Scientist: The target is the bacterial CRISPR-associated endoribonuclease Cas2: MDKYTRHFLVIYDIREPRRLRHIAKIMESCGRRVQKSVFEVEAPVYIINQMKSRIRDVLEEEDFVAIFKICERDWQKQVKFGPAEFMKEFEDRPFLIL

The starting design is a 70-residue minibinder: SAAEQARVWRLLADILEALYEALRARGDDPLLRRMIRVFHRIITEMFDEDNPEQRRRLARLERQYREVMQ

The predicted pose of the binder on its target:
């Protein structure tokens, strides 16, 4: 089960330059940069959990990190939000704010 | 790569539109507003002004932003 990979898009907004560099280093070790502050991550669950823990250790109240789960059936598929679909996905959340 | 960045730009644009819909449905929600500001900034930073599709979509996203964030 640890070999089951998950696909995520990670976006962050870090207000302090030293913390920004630290978060960027964490993301570079876990995923692939697409743009400044935007990463794609394809990894087993335990790696994702380690990544989240490392990020939480750096974050301050003013910082923002969002992690979006991409559909397991197709890496390119997106989770779309709408009133009804948004509420359903809250129970099986397509994203996590750290 | 340019193609990869364009693909991600479209994904982020789709997410931003979904966030607009969520804010409209739930009303004033500080977390949704924060997420909208972050995604809007990133989409603007990644914007390729030489891409006509992105230009048209960004114009729509900017209009929607003004409508929901005011």
């Amino acid at each position: 089960m640890d070999k089951y990979t998950r696909h995520f898009l990670v976006i962050y907004d870090i207000r302090e330059p030293r913390r920004l560099r630290h978060i960027a280093k964490i993301m570079e070790s876990c995923g692939r940069r697409v743009q400044k502050s935007v990463f794609e991550v394809e990894a087993p669950v335990y790696i994702i959990n380690q990544m989240k823990s490392r990020i939480r250790d750096v974050l301050e109240e003013e910082d923002f990190v969002a992690i979006f789960k991409i559909c397991e059936r197709d890496w390119q598929k997106q989770v779309k939000f709408g009133p009804a679909e948004f509420m359903k996905e809250f129970e099986d959340r397509p994203f996590l704010i750290l | 790569s340019a193609a990869e960045q364009a693909r991600v730009w479209r994904l982020l644009a789709d997410i931003l539109e979904a966030l607009y819909e969520a804010l409209r449905a739930r009303g004033d929600d500080p977390l949704l507003r924060r997420m909208i500001r972050v995604f809007h900034r990133i989409i603007t930073e990644m914007f390729d002004e030489d891409n006509p599709e992105q230009r048209r979509r960004l114009a729509r996203l900017e209009r929607q932003y003004r409508e929901v964030m005011q």

How does it sit?

Colleague: It presents two helices to the target's strands. Binder L12, I15, M35, F39 and I42 cover a hydrophobic surface that includes target I11, V38, F64 and F68. At the edges, binder E4, R7 and R41 form salt bridges with target R32, E40 and D13, respectively. All structures and binding effects here come from computer models, with nothing measured.

Scientist: What happens with L11Q and I15D in the binder? L11 has no steady contact, while I15 rests on target F68.

Colleague: Predicted binding is greatly reduced, and no reliable pose emerges. Burying a charged aspartate against an aromatic ring is probably costly, though the glutamine may contribute.

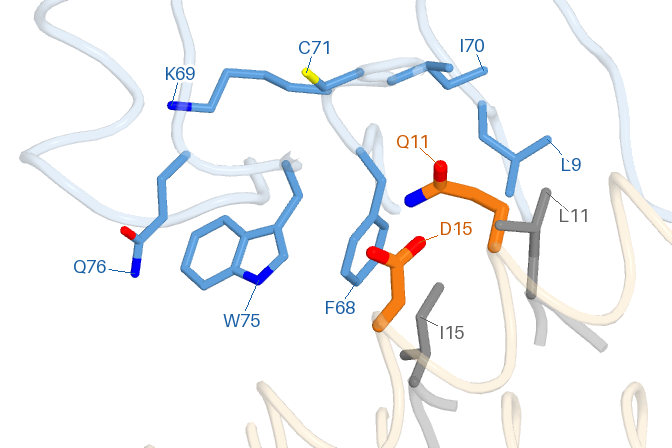
I15D and L11Q near target L9, F68, I70 and W75, with old side chains gray, new ones orange and target residues blue. In every panel, a dashed line is a polar contact in that particular model; the discussion ignores those that don't recur across predictions.

Scientist: And E4Q with L11V? Binder E4 pairs with target R32 but also lies near the negative target E40.

Colleague: Predicted binding is essentially unchanged. Binder Q4 only grazes those residues, and V11 meets target W75. Losing an attraction and a repulsion together may roughly cancel. The starting sequence remains the working design.

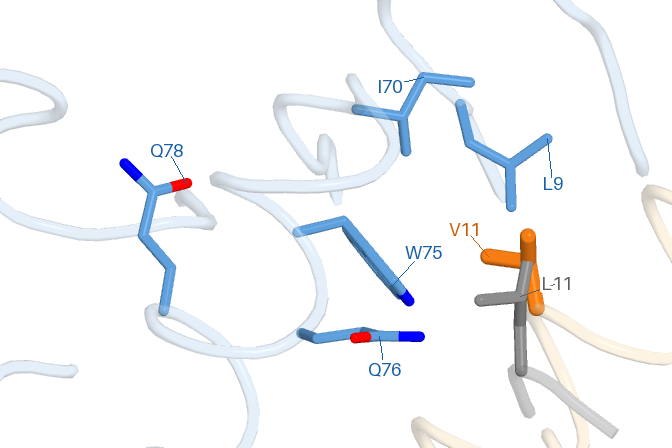
L11V near target L9, I70 and W75.

Scientist: What about E4I, at that same salt bridge, with A18Q, where the alanine has no regular partner?

Colleague: The modelled interaction gets weaker. Binder I4 hardly reaches target R32 or E40, and Q18 just brushes target P94. The pose shifts: binder R34 gains a hydrogen bond to the backbone of target D13, but binder R41 loses its salt bridge there. That rearrangement may explain the decline.

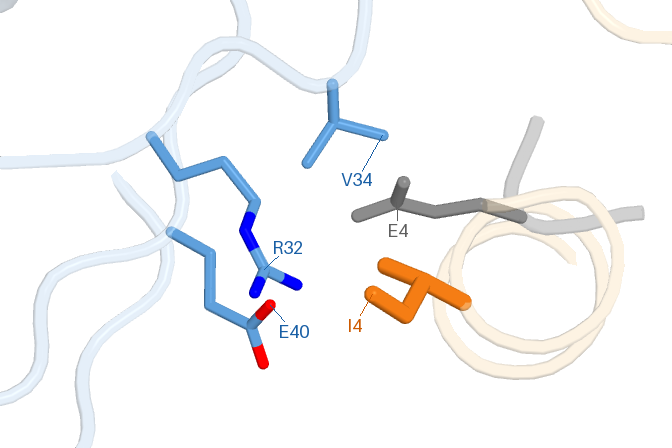
E4I beside target R32, V34 and E40.

Scientist: How do I15L and I42W fare? Binder I15 contacts target F68, and I42 lies against target I11 and V38.

Colleague: They are predicted to weaken binding sharply, leaving no dependable pose. Tryptophan may be too bulky for that spot, although leucine also changes the shape at 15.

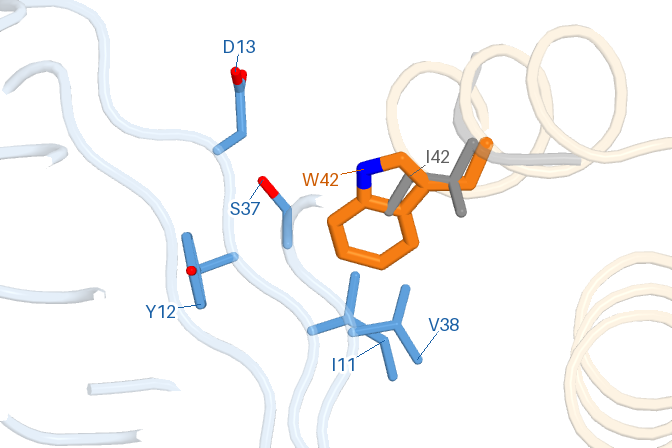
I42W overlaid on the earlier pose, near target I11, D13 and V38.

Scientist: Take M35P with E45W. Binder M35 nestles among target F64, F95 and I97, while E45 skims target Q35.

Colleague: A large loss of affinity is expected, and the binder's placement is uncertain. Proline lacks the backbone hydrogen a helix needs, so it plausibly distorts the second helix.

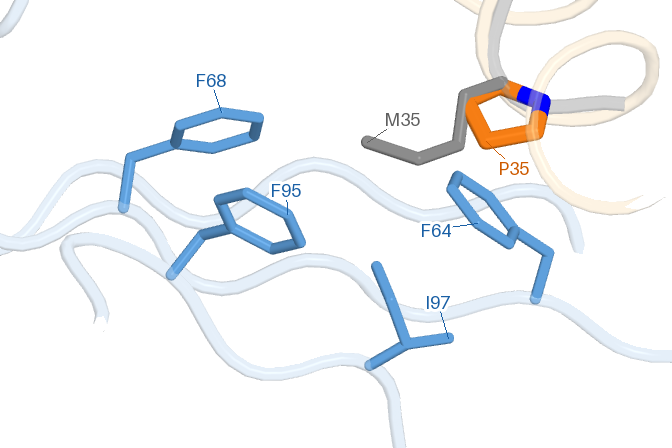
M35P overlaid on the earlier pose, among target F64, F68, F95 and I97.

Scientist: And R34W with M46Y? Binder R34 hydrogen-bonds to the backbone of target E62 and D63 and leans on target F64, despite the positive target R15 nearby. Binder M46 touches target Q35.

Colleague: The modelled interaction gets much weaker, with no convincing pose. Tryptophan would remove the repulsion, but probably cannot reproduce arginine's hydrogen bonds. The tyrosine's share is unknown.

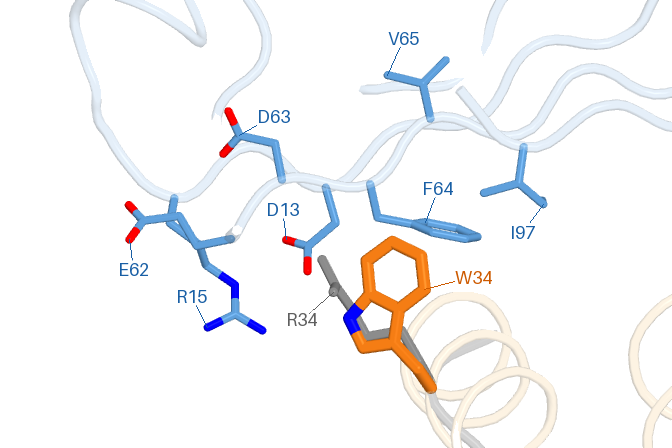
R34W overlaid on the earlier pose, near target R15, E62, D63 and F64.

Scientist: What do I15V and M35A do to the contacts with target F68 and the target's F64, F95 and I97 cluster?

Colleague: Predicted binding stays about level. Binder V15 still reaches target F68, while A35 keeps only target F64. Both positions appear to tolerate smaller nonpolar side chains, but the working design stays as it is.

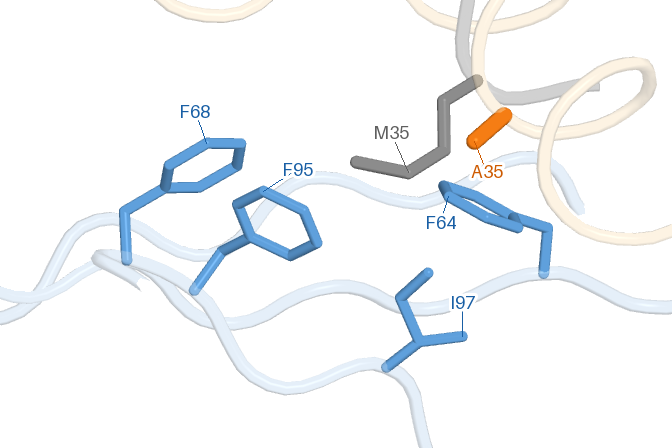
M35A facing target F64, F68, F95 and I97.

Scientist: Consider A18G with F39Y. Binder A18 has no steady partner, and F39 sits on target I11 and F68.

Colleague: This variant is expected to reduce affinity greatly, and its pose is unresolved. Tyrosine may push a hydroxyl into a nonpolar patch, and glycine may loosen the first helix.

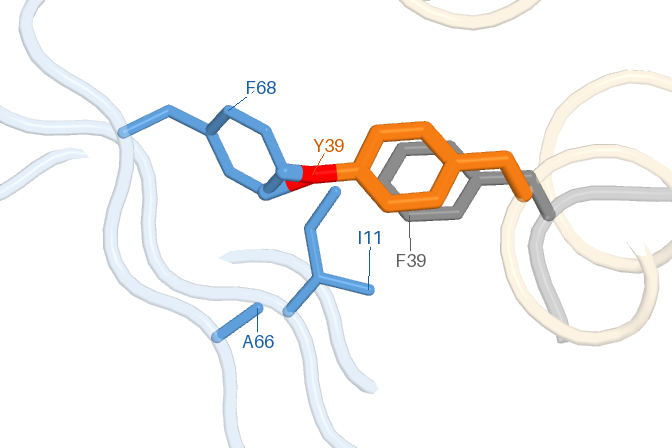
F39Y near target I11, A66 and F68.

Scientist: And F39H at that patch, with R26K, where the arginine makes no lasting target contact?

Colleague: Predicted binding falls steeply, without a trustworthy pose. Since R26K is conservative, the polar histidine ring is the likelier cause, in keeping with the tyrosine variant.

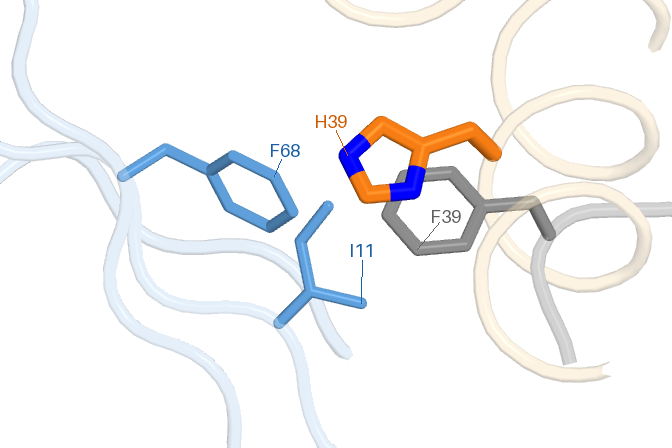
F39H beside target I11 and F68.

Scientist: What about A22P and V38A? Binder A22 has no consistent contact, while binder V38 lies against target D13 and F64.

Colleague: They are predicted to weaken binding. Binder A38 retains only target F64, P22 finds no partner, and binder Q5 loses its hydrogen bond to the backbone of target V34. Thinner packing or a proline-distorted helix could be responsible.

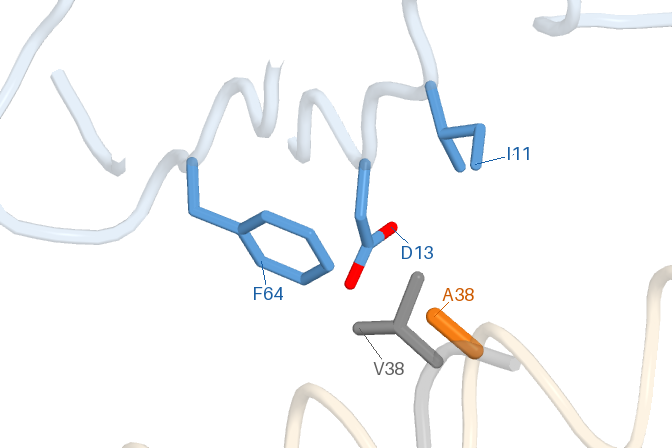
V38A near target I11, D13 and F64.

Scientist: Suppose binder V38 becomes leucine, V38L, alongside L19W, where the leucine has no stable target contact.

Colleague: The modelled interaction gets far weaker, and no clear pose forms. Position 38 may fit valine closely, given the alanine variant, but the bulky tryptophan could equally be at fault.

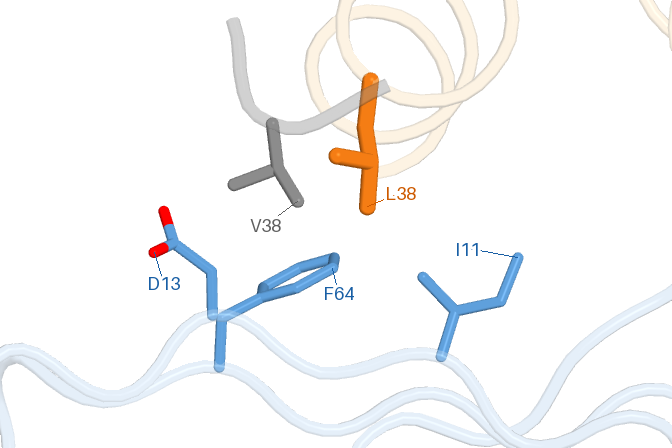
V38L near target I11, D13 and F64.

Scientist: How about A18I with I42M? Binder A18 is free of steady contacts, and I42 covers target I11 and V38.

Colleague: Predicted binding is reduced. Binder M42 keeps both partners and I18 gains target P94, while the pose moves. The contacts alone don't explain the loss.

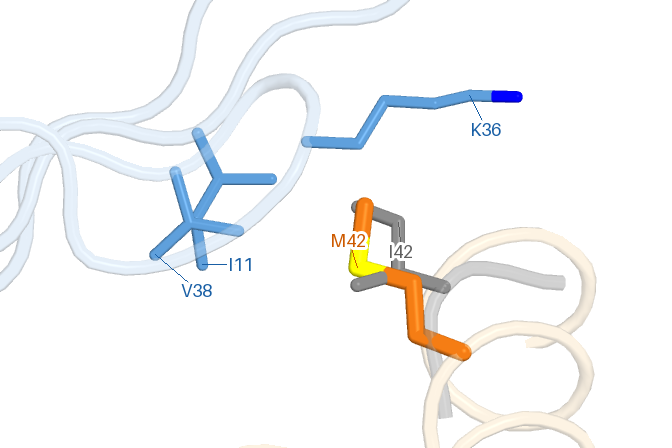
I42M near target I11, K36 and V38.

Scientist: And M35L with F39V? Binder M35 meets target F64, F95 and I97, and F39 meets target I11 and F68.

Colleague: The modelled interaction gets stronger, and this becomes the working design. Binder L35 keeps the methionine's partners and adds target F68. Binder V39 only grazes target I11 and F68, and binder L12 loses target I11. The smaller valine may let leucine settle into the aromatic cluster, though neither replacement is isolated.

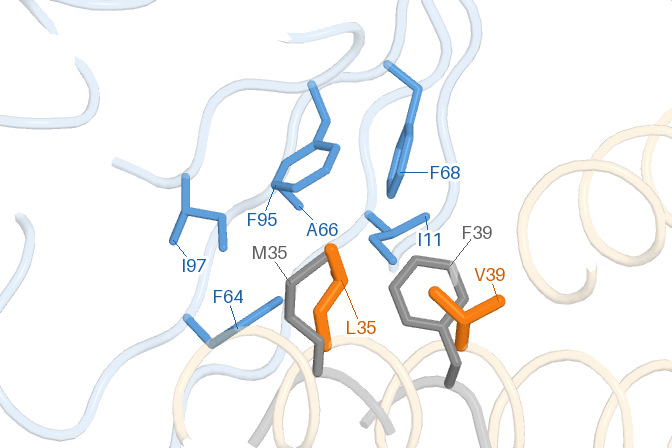
M35L and F39V among target I11, F64, F68, F95 and I97.

Scientist: From there, what about L19F and L35Q? Binder L19 now touches target F95, and L35 fills that cluster.

Colleague: Affinity is expected to drop heavily, with no credible pose. Glutamine's amide would probably lack hydrogen-bond partners there, which may cost more than alanine's small size did. The phenylalanine could also crowd the site.

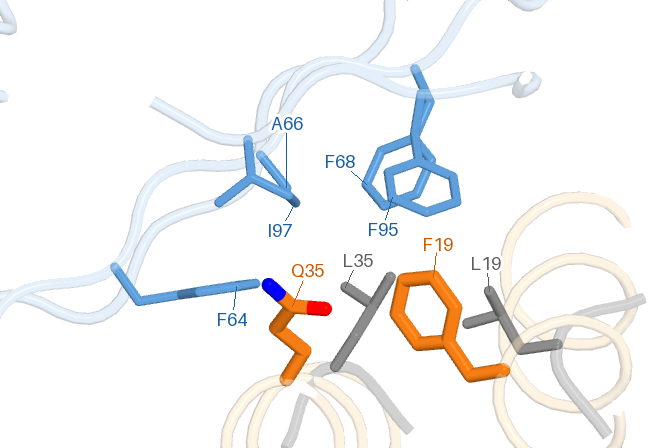
L35Q and L19F near target F64, F68, F95 and I97.

Scientist: And L32F with E45T? Binder L32 brushes target F95, and E45 brushes target Q35.

Colleague: Predicted binding is much reduced, and the pose is undetermined. Such light contacts offer little explanation, though the ring's bulk or threonine's low helix preference might matter.

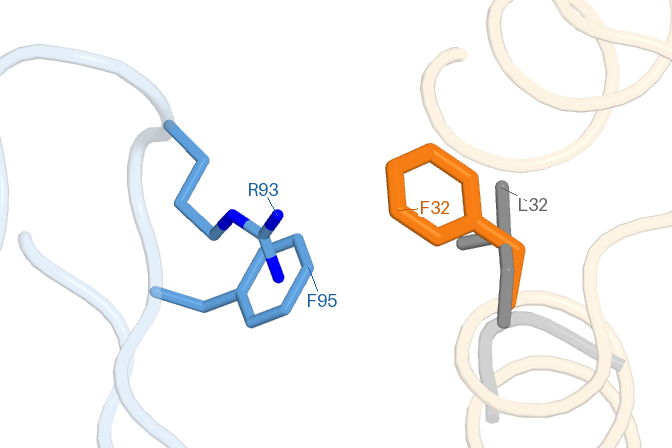
L32F beside target R93 and F95.

Scientist: What of L11F with I15V? In the working design, binder L11 touches target I70, and I15 touches target F68.

Colleague: The pair is expected to enhance affinity and is carried forward. Binder F11 fits among target L9, F68, I70, W75 and V79, while V15 keeps target F68. The pose shifts, taking binder L19 off target F95, L35 off target F68, and R26 away from the like-charged target R93. The ring filling a hydrophobic pocket is the likeliest reason, though valine may help make room.

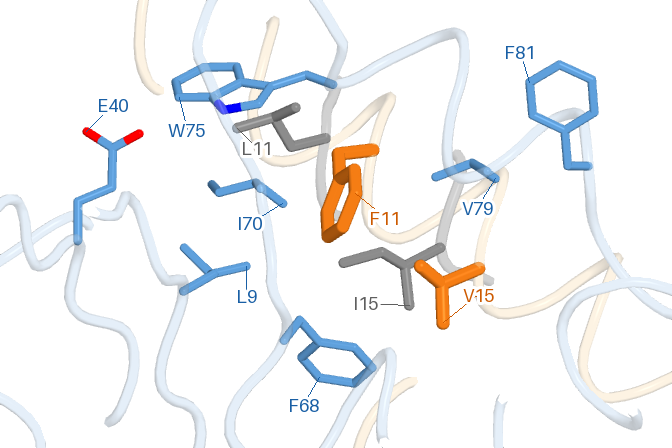
L11F and I15V among target L9, F68, I70, W75 and V79.

Scientist: And L12Q with A18F? Binder L12 now rests on target L9, while A18 lightly touches target V79.

Colleague: They are predicted to weaken binding severely, and no pose is well supported. Glutamine probably spoils a nonpolar contact, and phenylalanine may not fit at 18.

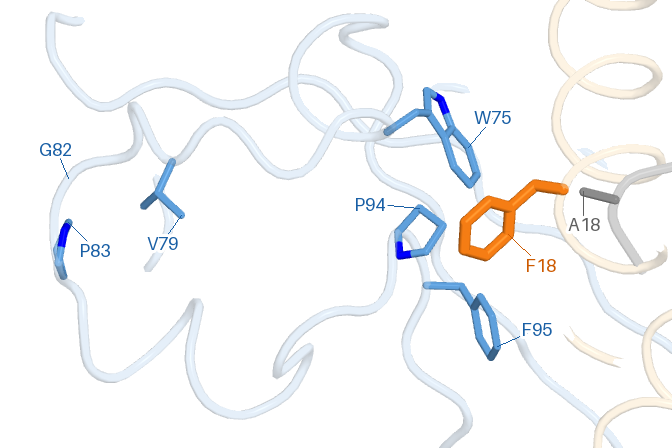
A18F near target W75, V79, P94 and F95.

Scientist: Which design comes out best overall?

Colleague: The working design, carrying L11F, I15V, M35L and F39V: SAAEQARVWRFLADVLEALYEALRARGDDPLLRRLIRVVHRIITEMFDEDNPEQRRRLARLERQYREVMQ

Its predicted binding is greatly improved over the start, and its interface is modelled with confidence.

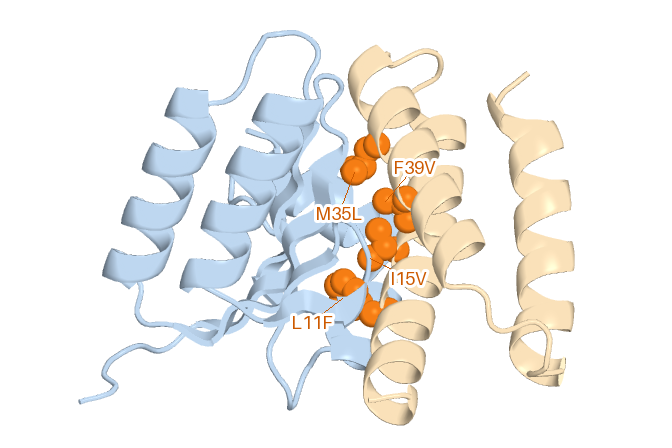
The final complex, with the target pale blue, the binder pale orange and the changed side chains as orange spheres.

Scientist: So what does this target want from a binder?

Colleague: The predictions favor a closely fitted hydrophobic core. That means phenylalanine at binder 11 for the pocket around target W75, leucine at 35 against target F64, F95 and I97, and compact valines at 15 and 39. They also favor keeping binder L12 on target L9, V38 on target F64, and I42 on target I11 and V38. Binder L19, A22 and L32 extend the contact to target F86.

At the rim, the favored design retains binder R41's salt bridge to target D13, R34's hydrogen bond to the backbone of target E62, and Q5's to the backbone of target V34. The charge at binder 4 seems more negotiable.

The predictions disfavor polar or charged side chains at binder 12, 15, 35 and 39, prolines within the helices, and large rings at 18, 19, 32, 34 and 42. Because every variant pairs two replacements, each single-position preference remains an inference.